# Designing a minibinder for the DnaA helix-turn-helix of Pedobacter

The target is a DnaA protein helix-turn-helix from Pedobacter. The site considered here is mostly helical, with acidic side chains lying alongside a hydrophobic surface.

Target sequence: MKGTDVIAIVEKQTGFTVAQMKATRKDEVIKPRYLLTLLLHEEGWSAGRIAELFTRNRTGTGQALKNADRLLGNDKSFKENYLACVAKITEIEDAI

Starting binder sequence: MDEKKKKKKRIRRRLKRILKLLIKMLKSYGVKVDEESLEKELDKSDDEAAFKIVFDLLVIAFEVVKDEEDRKFLNILYKRLKSLKNKLKKIKQ

The predicted pose of the binder on its target:
Amino acid sequence: MKGTDVIAIVEKQTGFTVAQMKATRKDEVIKPRYLLTLLLHEEGWSAGRIAELFTRNRTGTGQALKNADRLLGNDKSFKENYLACVAKITEIEDAI
Amino acid sequence: MDEKKKKKKRIRRRLKRILKLLIKMLKSYGVKVDEESLEKELDKSDDEAAFKIVFDLLVIAFEVVKDEEDRKFLNILYKRLKSLKNKLKKIKQ
Repeated sequence: MKGTDVIAIVEKQTGFTVAQMKATRKDEVIKPRYLLTLLLHEEGWSAGRIAELFTRNRTGTGQALKNADRLLGNDKSFKENYLACVAKITEIEDAI
Repeated sequence: MDEKKKKKKRIRRRLKRILKLLIKMLKSYGVKVDEESLEKELDKSDDEAAFKIVFDLLVIAFEVVKDEEDRKFLNILYKRLKSLKNKLKKIKQ
């Protein structure tokens, strides 16, 4: 699946655009950014490529992946959003 | 050939995510699971064995998980596991 399709799925699910995730330091966009980082990595994007998307360094992307992994176990809404995105990705990929 | 290897790597990355989610859910139901050991075993296994590890764990999860919301999550993971297996079959064609 194209990275732009994954981005669109996350933006629709979370209500925040990549531009918003880049521009604000508010807590409300931190989890959407972690979710998109996780899903792009699962699509095969490198940490460096994901870092470029968000205009961040590669080390910060590695930390985001660790934080996303932790949230999948500890945060109900994050897990629900992840699974909703995965269900949509699976549906689209199976239709092709 | 490199394209097939890239596709398999993506499948393995997604499979490992399903394993981690299943382990976390089983632990929340009081099932003792050695996450590090299972992840190492998954990484060492060929593709068919890796799918069997995750599938067997999913079966165990369906047996112990009672909460309807959690069972809905297991169904999503099951559909994803089937989708990944089908993609693996297409790679071998």

The binder has 93 residues and meets the target through helices 1 and 4. Helix 1 lies against the target's His41 to Gly44 and reaches Leu72 and Tyr82, while helix 4 follows the target from Lys79 to Asp94. All structures and outcomes here are computed, not measured. Each design is compared with the reference, the best binder so far, which is initially the starting sequence.

1. Does the Arg14Asn design bind the target more tightly than the reference does? Yes, it is predicted to bind more tightly. On binder helix 1, Arg14 forms salt bridges with the target's Glu43 and Glu93, whereas asparagine makes a hydrogen bond to the backbone of target Glu42. The shorter, neutral side chain may fit better here while leaving those glutamates available to other basic binder residues. Asn14 is carried forward.

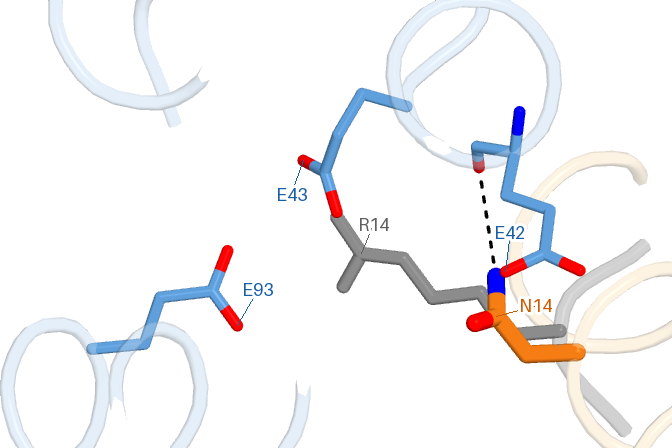
Arg14Asn, with the old side chain in gray, the new one in orange, and target residues Glu42, Glu43 and Glu93 in blue. Only one of the repeated predictions is pictured each time, with dashes for its possible hydrogen bonds; a bond that most other predictions lack is treated as absent in the text.

2. After Ser28Phe, how well does the binder bind? Probably about as well as before, according to the prediction. Neither serine nor phenylalanine at this helix 1 position keeps in contact with the target, so the added ring apparently has no target surface to cover. The reference keeps Ser28.

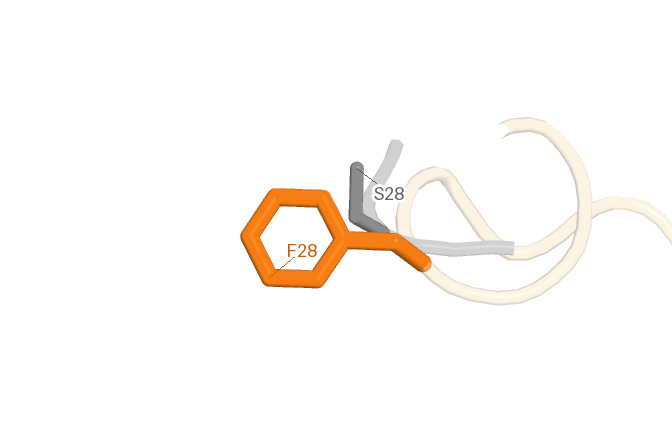
Ser28Phe, with no target residue near enough to be drawn.

3. Can we expect the binder to attach better after Arg80Ile? No, it is predicted to attach less well. In the reference, Arg80 on helix 4 forms salt bridges with target Glu43 and Glu93 and rests against Val86. Isoleucine instead touches target Leu83 and Ala87, and the binder shifts, rearranging the contacts of its Arg10 and Arg13. The new hydrophobic contacts seem not to repay the loss of charge pairing, and Arg80 stays.

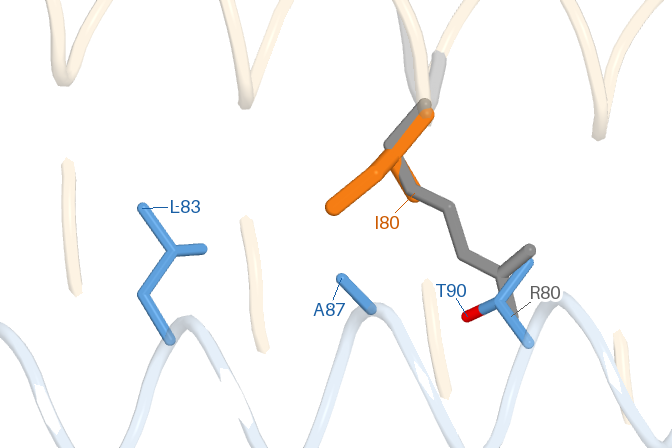
Arg80Ile near target Leu83, Ala87 and Thr90, with the old binder laid onto the new pose.

4. Does Glu39Ile give tighter binding than the reference? No, the modelled binding is about as tight. This position is on binder helix 2, and neither side chain makes a lasting contact with the target, which probably explains why removing the charge matters so little. The replacement is dropped.

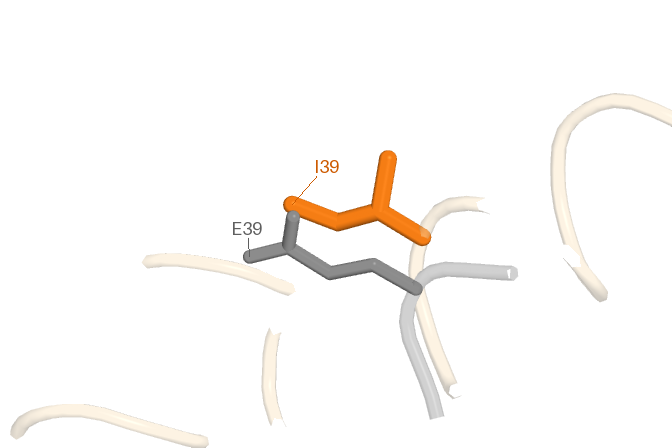
Glu39Ile, with no target residue close enough to show.

5. How well does the binder bind once it carries Lys87Met? It is predicted to bind better than before. Lys87 on helix 4 lies against target Glu93 and forms a salt bridge with it, while methionine only grazes that residue. Elsewhere, binder Arg13 gains a hydrogen bond to the backbone of target Trp45. That bond may contribute, and the lysine may be dispensable because binder Arg80 already pairs with Glu93. Met87 joins the reference.

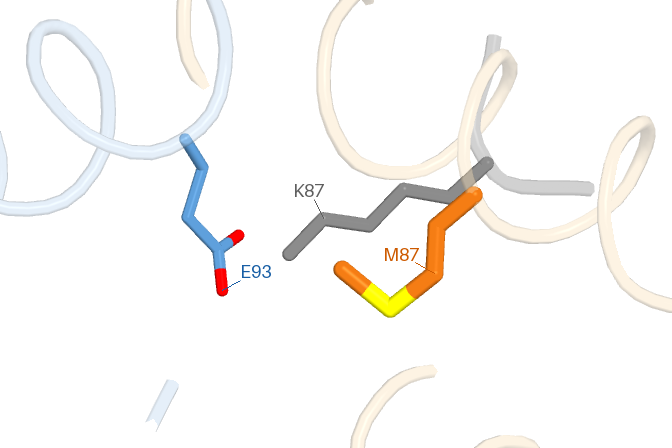
Lys87Met beside target Glu93.

6. Would you expect better attachment after Phe73Asp? Yes, the computed attachment is better. The phenylalanine on binder helix 4 lies against target Lys79, Glu80 and Leu83. Aspartate retains the Leu83 contact and forms a salt bridge with Lys79. A small charged group plausibly suits this partly polar edge of the site better than an aromatic ring does. Asp73 is kept.

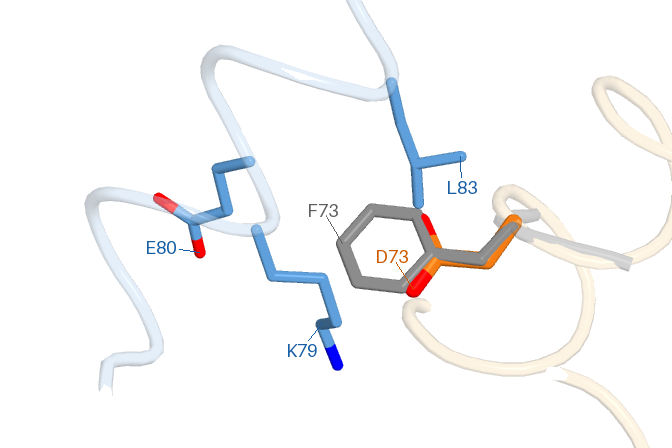
Phe73Asp with target Lys79, Glu80 and Leu83.

7. Does Ser28Phe tighten binding now that the reference includes Met87 and Asp73? No, predicted binding is about as tight as without it. Binder position 28 still has no persistent target contact with either side chain, so the helix 4 replacements do not appear to bring it into play. Serine remains.

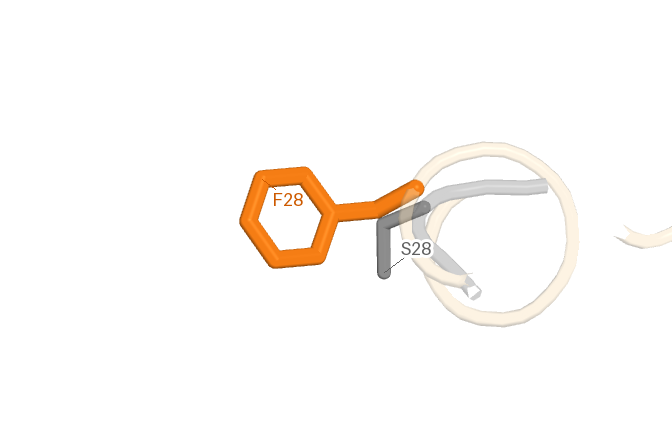
Ser28Phe, with no target residue within drawing distance.

8. After Arg80Met, how well does the binder hold the target? About as well as before, the prediction suggests. Methionine gives up the arginine's salt bridges to target Glu43 and Glu93, keeps Val86 and adds Ala87. The binder shifts: its Arg10 also loses salt bridges to those glutamates, while its Arg13 gains a hydrogen bond to the target's Glu42 backbone. A flexible, unbranched chain may stand in for arginine better than branched isoleucine can, but the reference retains Arg80.

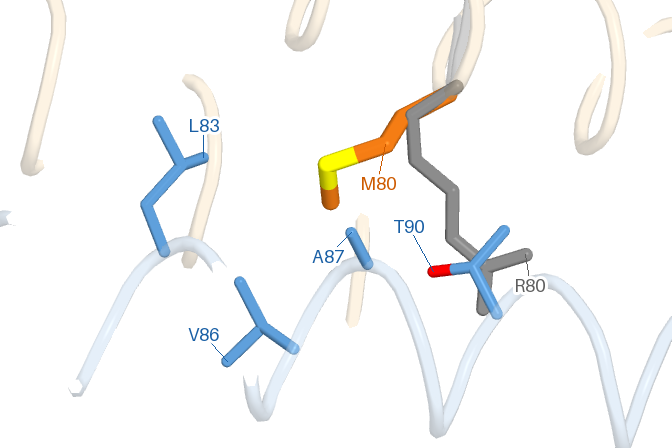
Arg80Met near target Leu83, Val86, Ala87 and Thr90, with the old binder superimposed on the new pose.

9. Does Glu69Trp help the binder attach? No, attachment is expected to stay about the same. Binder Glu69, on helix 4, forms a salt bridge with target Lys76 but also sits near the negative charge of target Glu80. Tryptophan finds no stable contact with the target. Losing an attraction and a repulsion together may roughly cancel out, and the reference is unchanged.

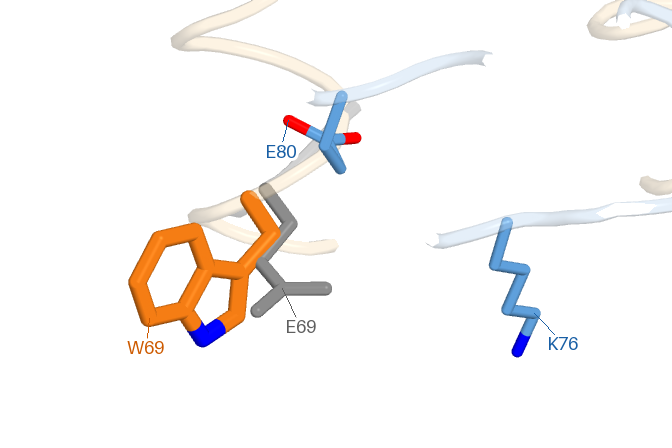
Glu69Trp with target Lys76 and Glu80.

10. Does the Glu69Ile design bind more tightly than the reference? No, it is modelled as binding about equally tightly. Isoleucine likewise removes both the pairing with target Lys76 and the repulsion from target Glu80, which it only brushes. Binder Leu77 gains contact with target Leu83, without evident benefit. The replacement is set aside.

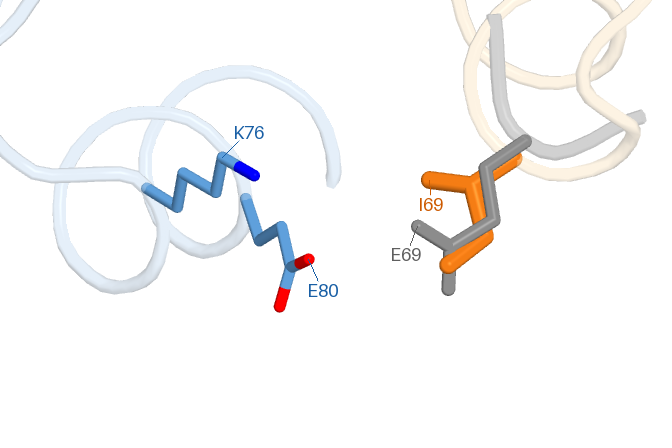
Glu69Ile with target Lys76 and Glu80.

11. How does binding fare after Lys52Glu? It is predicted to be much as before. This replacement reverses a charge on binder helix 3, but neither residue engages the target consistently, so the reversal probably lies too far from the site to matter. Lys52 stays.

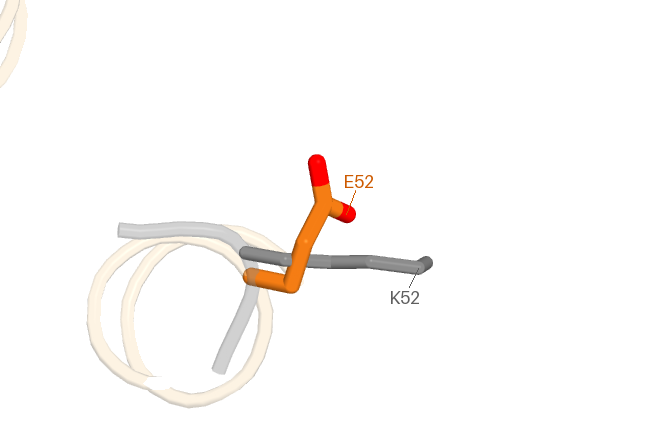
Lys52Glu, with no target residue near enough to appear.

12. Can we expect better attachment from Arg13Leu/Ile76Trp? No, the binder is predicted to attach far less well. On helix 1, Arg13 hydrogen bonds to the backbones of target His41 and Trp45 and to the His41 side chain. Leucine cannot make these bonds and simply rests against target Glu43. On helix 4, Ile76 touches target Leu83 and Ala87, whereas the bulkier tryptophan keeps only Ala87. The binder also shifts, and its Asn14 and Arg17 lose their bonds to target Glu42 and Asp69, respectively. Lost hydrogen bonds, a poorer fit or both could be responsible, since neither replacement is tested alone. Both are dropped.

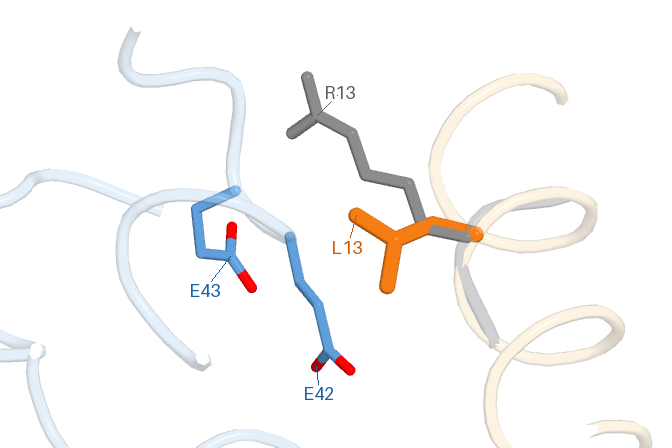
Arg13Leu near target Glu42 and Glu43, with the old binder laid onto the new pose.

13. Is binding tighter with Arg17Met than in the reference? No, it is computed to be about as tight. Arg17 on helix 1 forms salt bridges with target Glu42 and Asp69 and lies against Leu72 and Tyr82. Methionine instead settles against target Leu38 and Glu42. Meanwhile, binder Leu21 picks up target Leu72 and binder Lys24 pairs with target Asp69, so neighbours may make up for what is lost. The reference keeps Arg17.

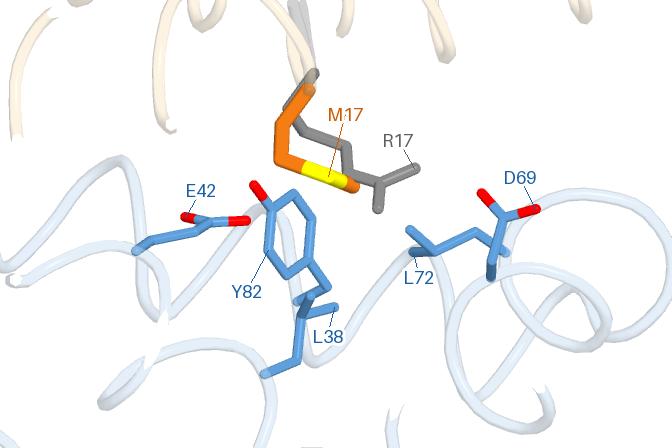
Arg17Met among target Leu38, Glu42, Asp69, Leu72 and Tyr82.

14. After Glu69Gln, how well does the binder bind? Probably about as well as before, by the prediction. Glutamine preserves the glutamate's size without its charge, losing the salt bridge to target Lys76 and only skimming target Glu80. As with tryptophan and isoleucine, the result suggests that this position contributes little on balance. Glu69 remains.

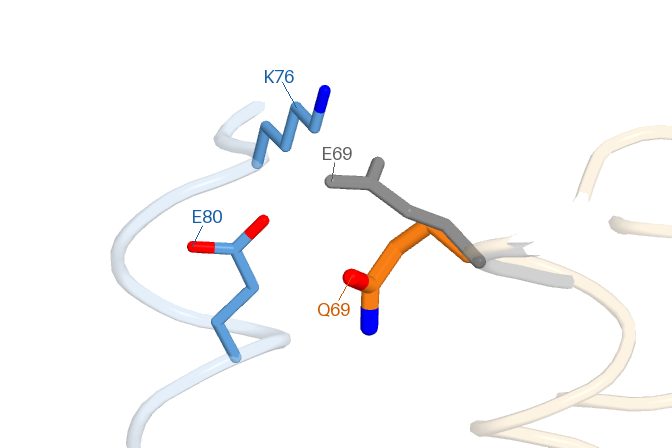
Glu69Gln with target Lys76 and Glu80.

15. Would you expect the binder to attach better with Arg10Lys/Lys24Gly? Yes, it is predicted to attach better. Both positions are on helix 1. Lys10 preserves the arginine's salt bridges to target Glu43 and Glu93, while Gly24 gives up a contact with target Gly73. Binder Lys6 also comes near the like charge of target Arg49, and binder Glu69 loses its pairing with target Lys76. These contacts do not explain the gain, and neither replacement can be credited alone. Both enter the reference.

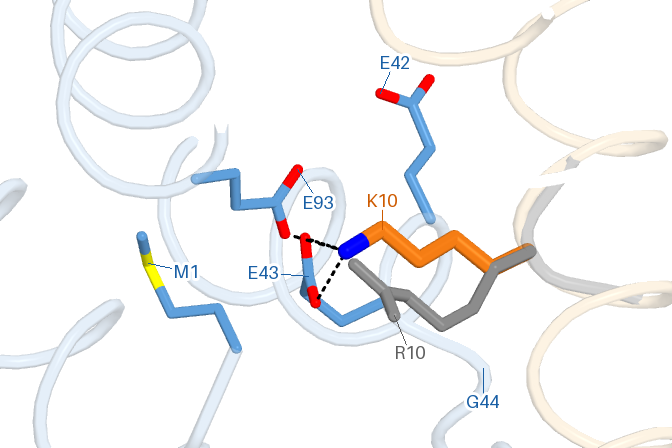
Arg10Lys with target Met1, Glu42, Glu43, Gly44 and Glu93.

16. Does Arg80Ile give tighter binding when made in this updated reference? No, predicted binding is far weaker. Isoleucine touches target Val86 and Ala87 but cannot reproduce the arginine's salt bridges to Glu43 and Glu93 or its hydrogen bond to Thr90. The binder shifts, its Arg13 loses its hydrogen bonds to target His41, and its Asp73 approaches the like charge of target Glu80. Since methionine is tolerated in design 8, the cost may come from isoleucine's short, branched shape as well as the missing charge. Arg80 is retained.

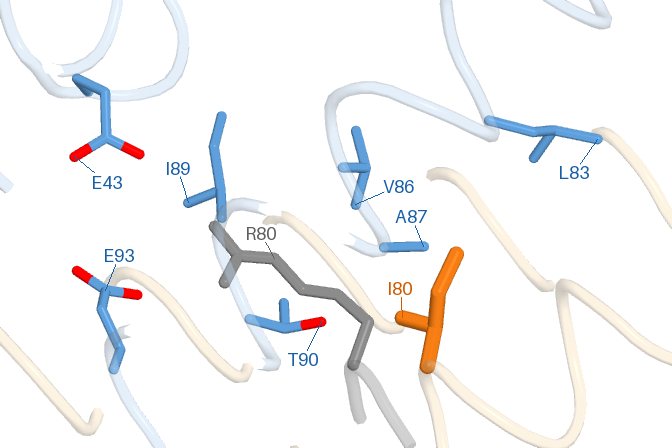
Arg80Ile among target Glu43, Leu83, Val86, Ala87, Ile89, Thr90 and Glu93.

The best binder overall is design 15, which carries Arg10Lys/Arg14Asn/Lys24Gly/Phe73Asp/Lys87Met. It is predicted to bind far better than the starting binder, and its interface is modelled with confidence.

Final binder sequence: MDEKKKKKKKIRRNLKRILKLLIGMLKSYGVKVDEESLEKELDKSDDEAAFKIVFDLLVIAFEVVKDEEDRKDLNILYKRLKSLKNMLKKIKQ

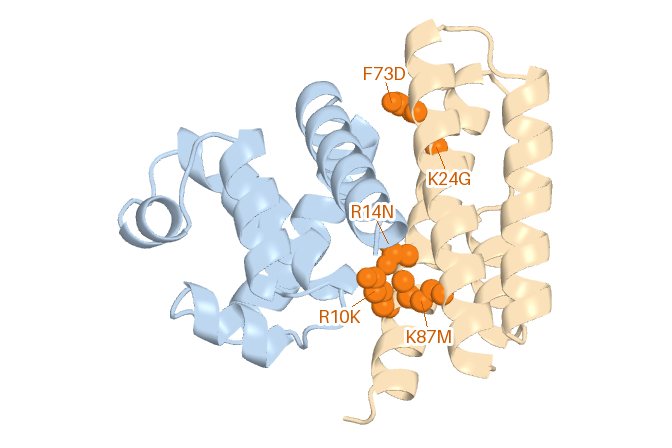
The whole final complex, with the target in pale blue, the binder in pale orange, and side chains that differ from the start as orange spheres.

On binder helix 1, the predictions favor basic and hydrogen-bonding side chains. Lysine or arginine at position 10 pairs with target Glu43 and Glu93, Arg13 bonds to target His41 and Trp45, and a short, neutral Asn14 reaches the target's Glu42 backbone. Binder Arg17 and Lys20 pair with target Asp69, while Arg17 and Leu21 cover target Tyr82. Methionine serves about equally well at position 17.

On helix 4, they favor a long side chain at position 80, where arginine spans target Glu43, Val86, Thr90 and Glu93 and methionine is tolerated. Binder Ile76 supplies compact packing against target Leu83 and Ala87, and binder Ser83 hydrogen bonds to target Asp94. Methionine is preferred to lysine at position 87, and aspartate to phenylalanine at position 73, although the aspartate's salt bridge to target Lys79 is absent from the final model.

The predictions argue against isoleucine at binder position 80 and against Arg13Leu/Ile76Trp, and they show no clear gain from the replacements tried at positions 28, 39, 52 and 69. They favor a few well-placed basic residues facing the target's acidic patch over a positive charge at every position that can reach it.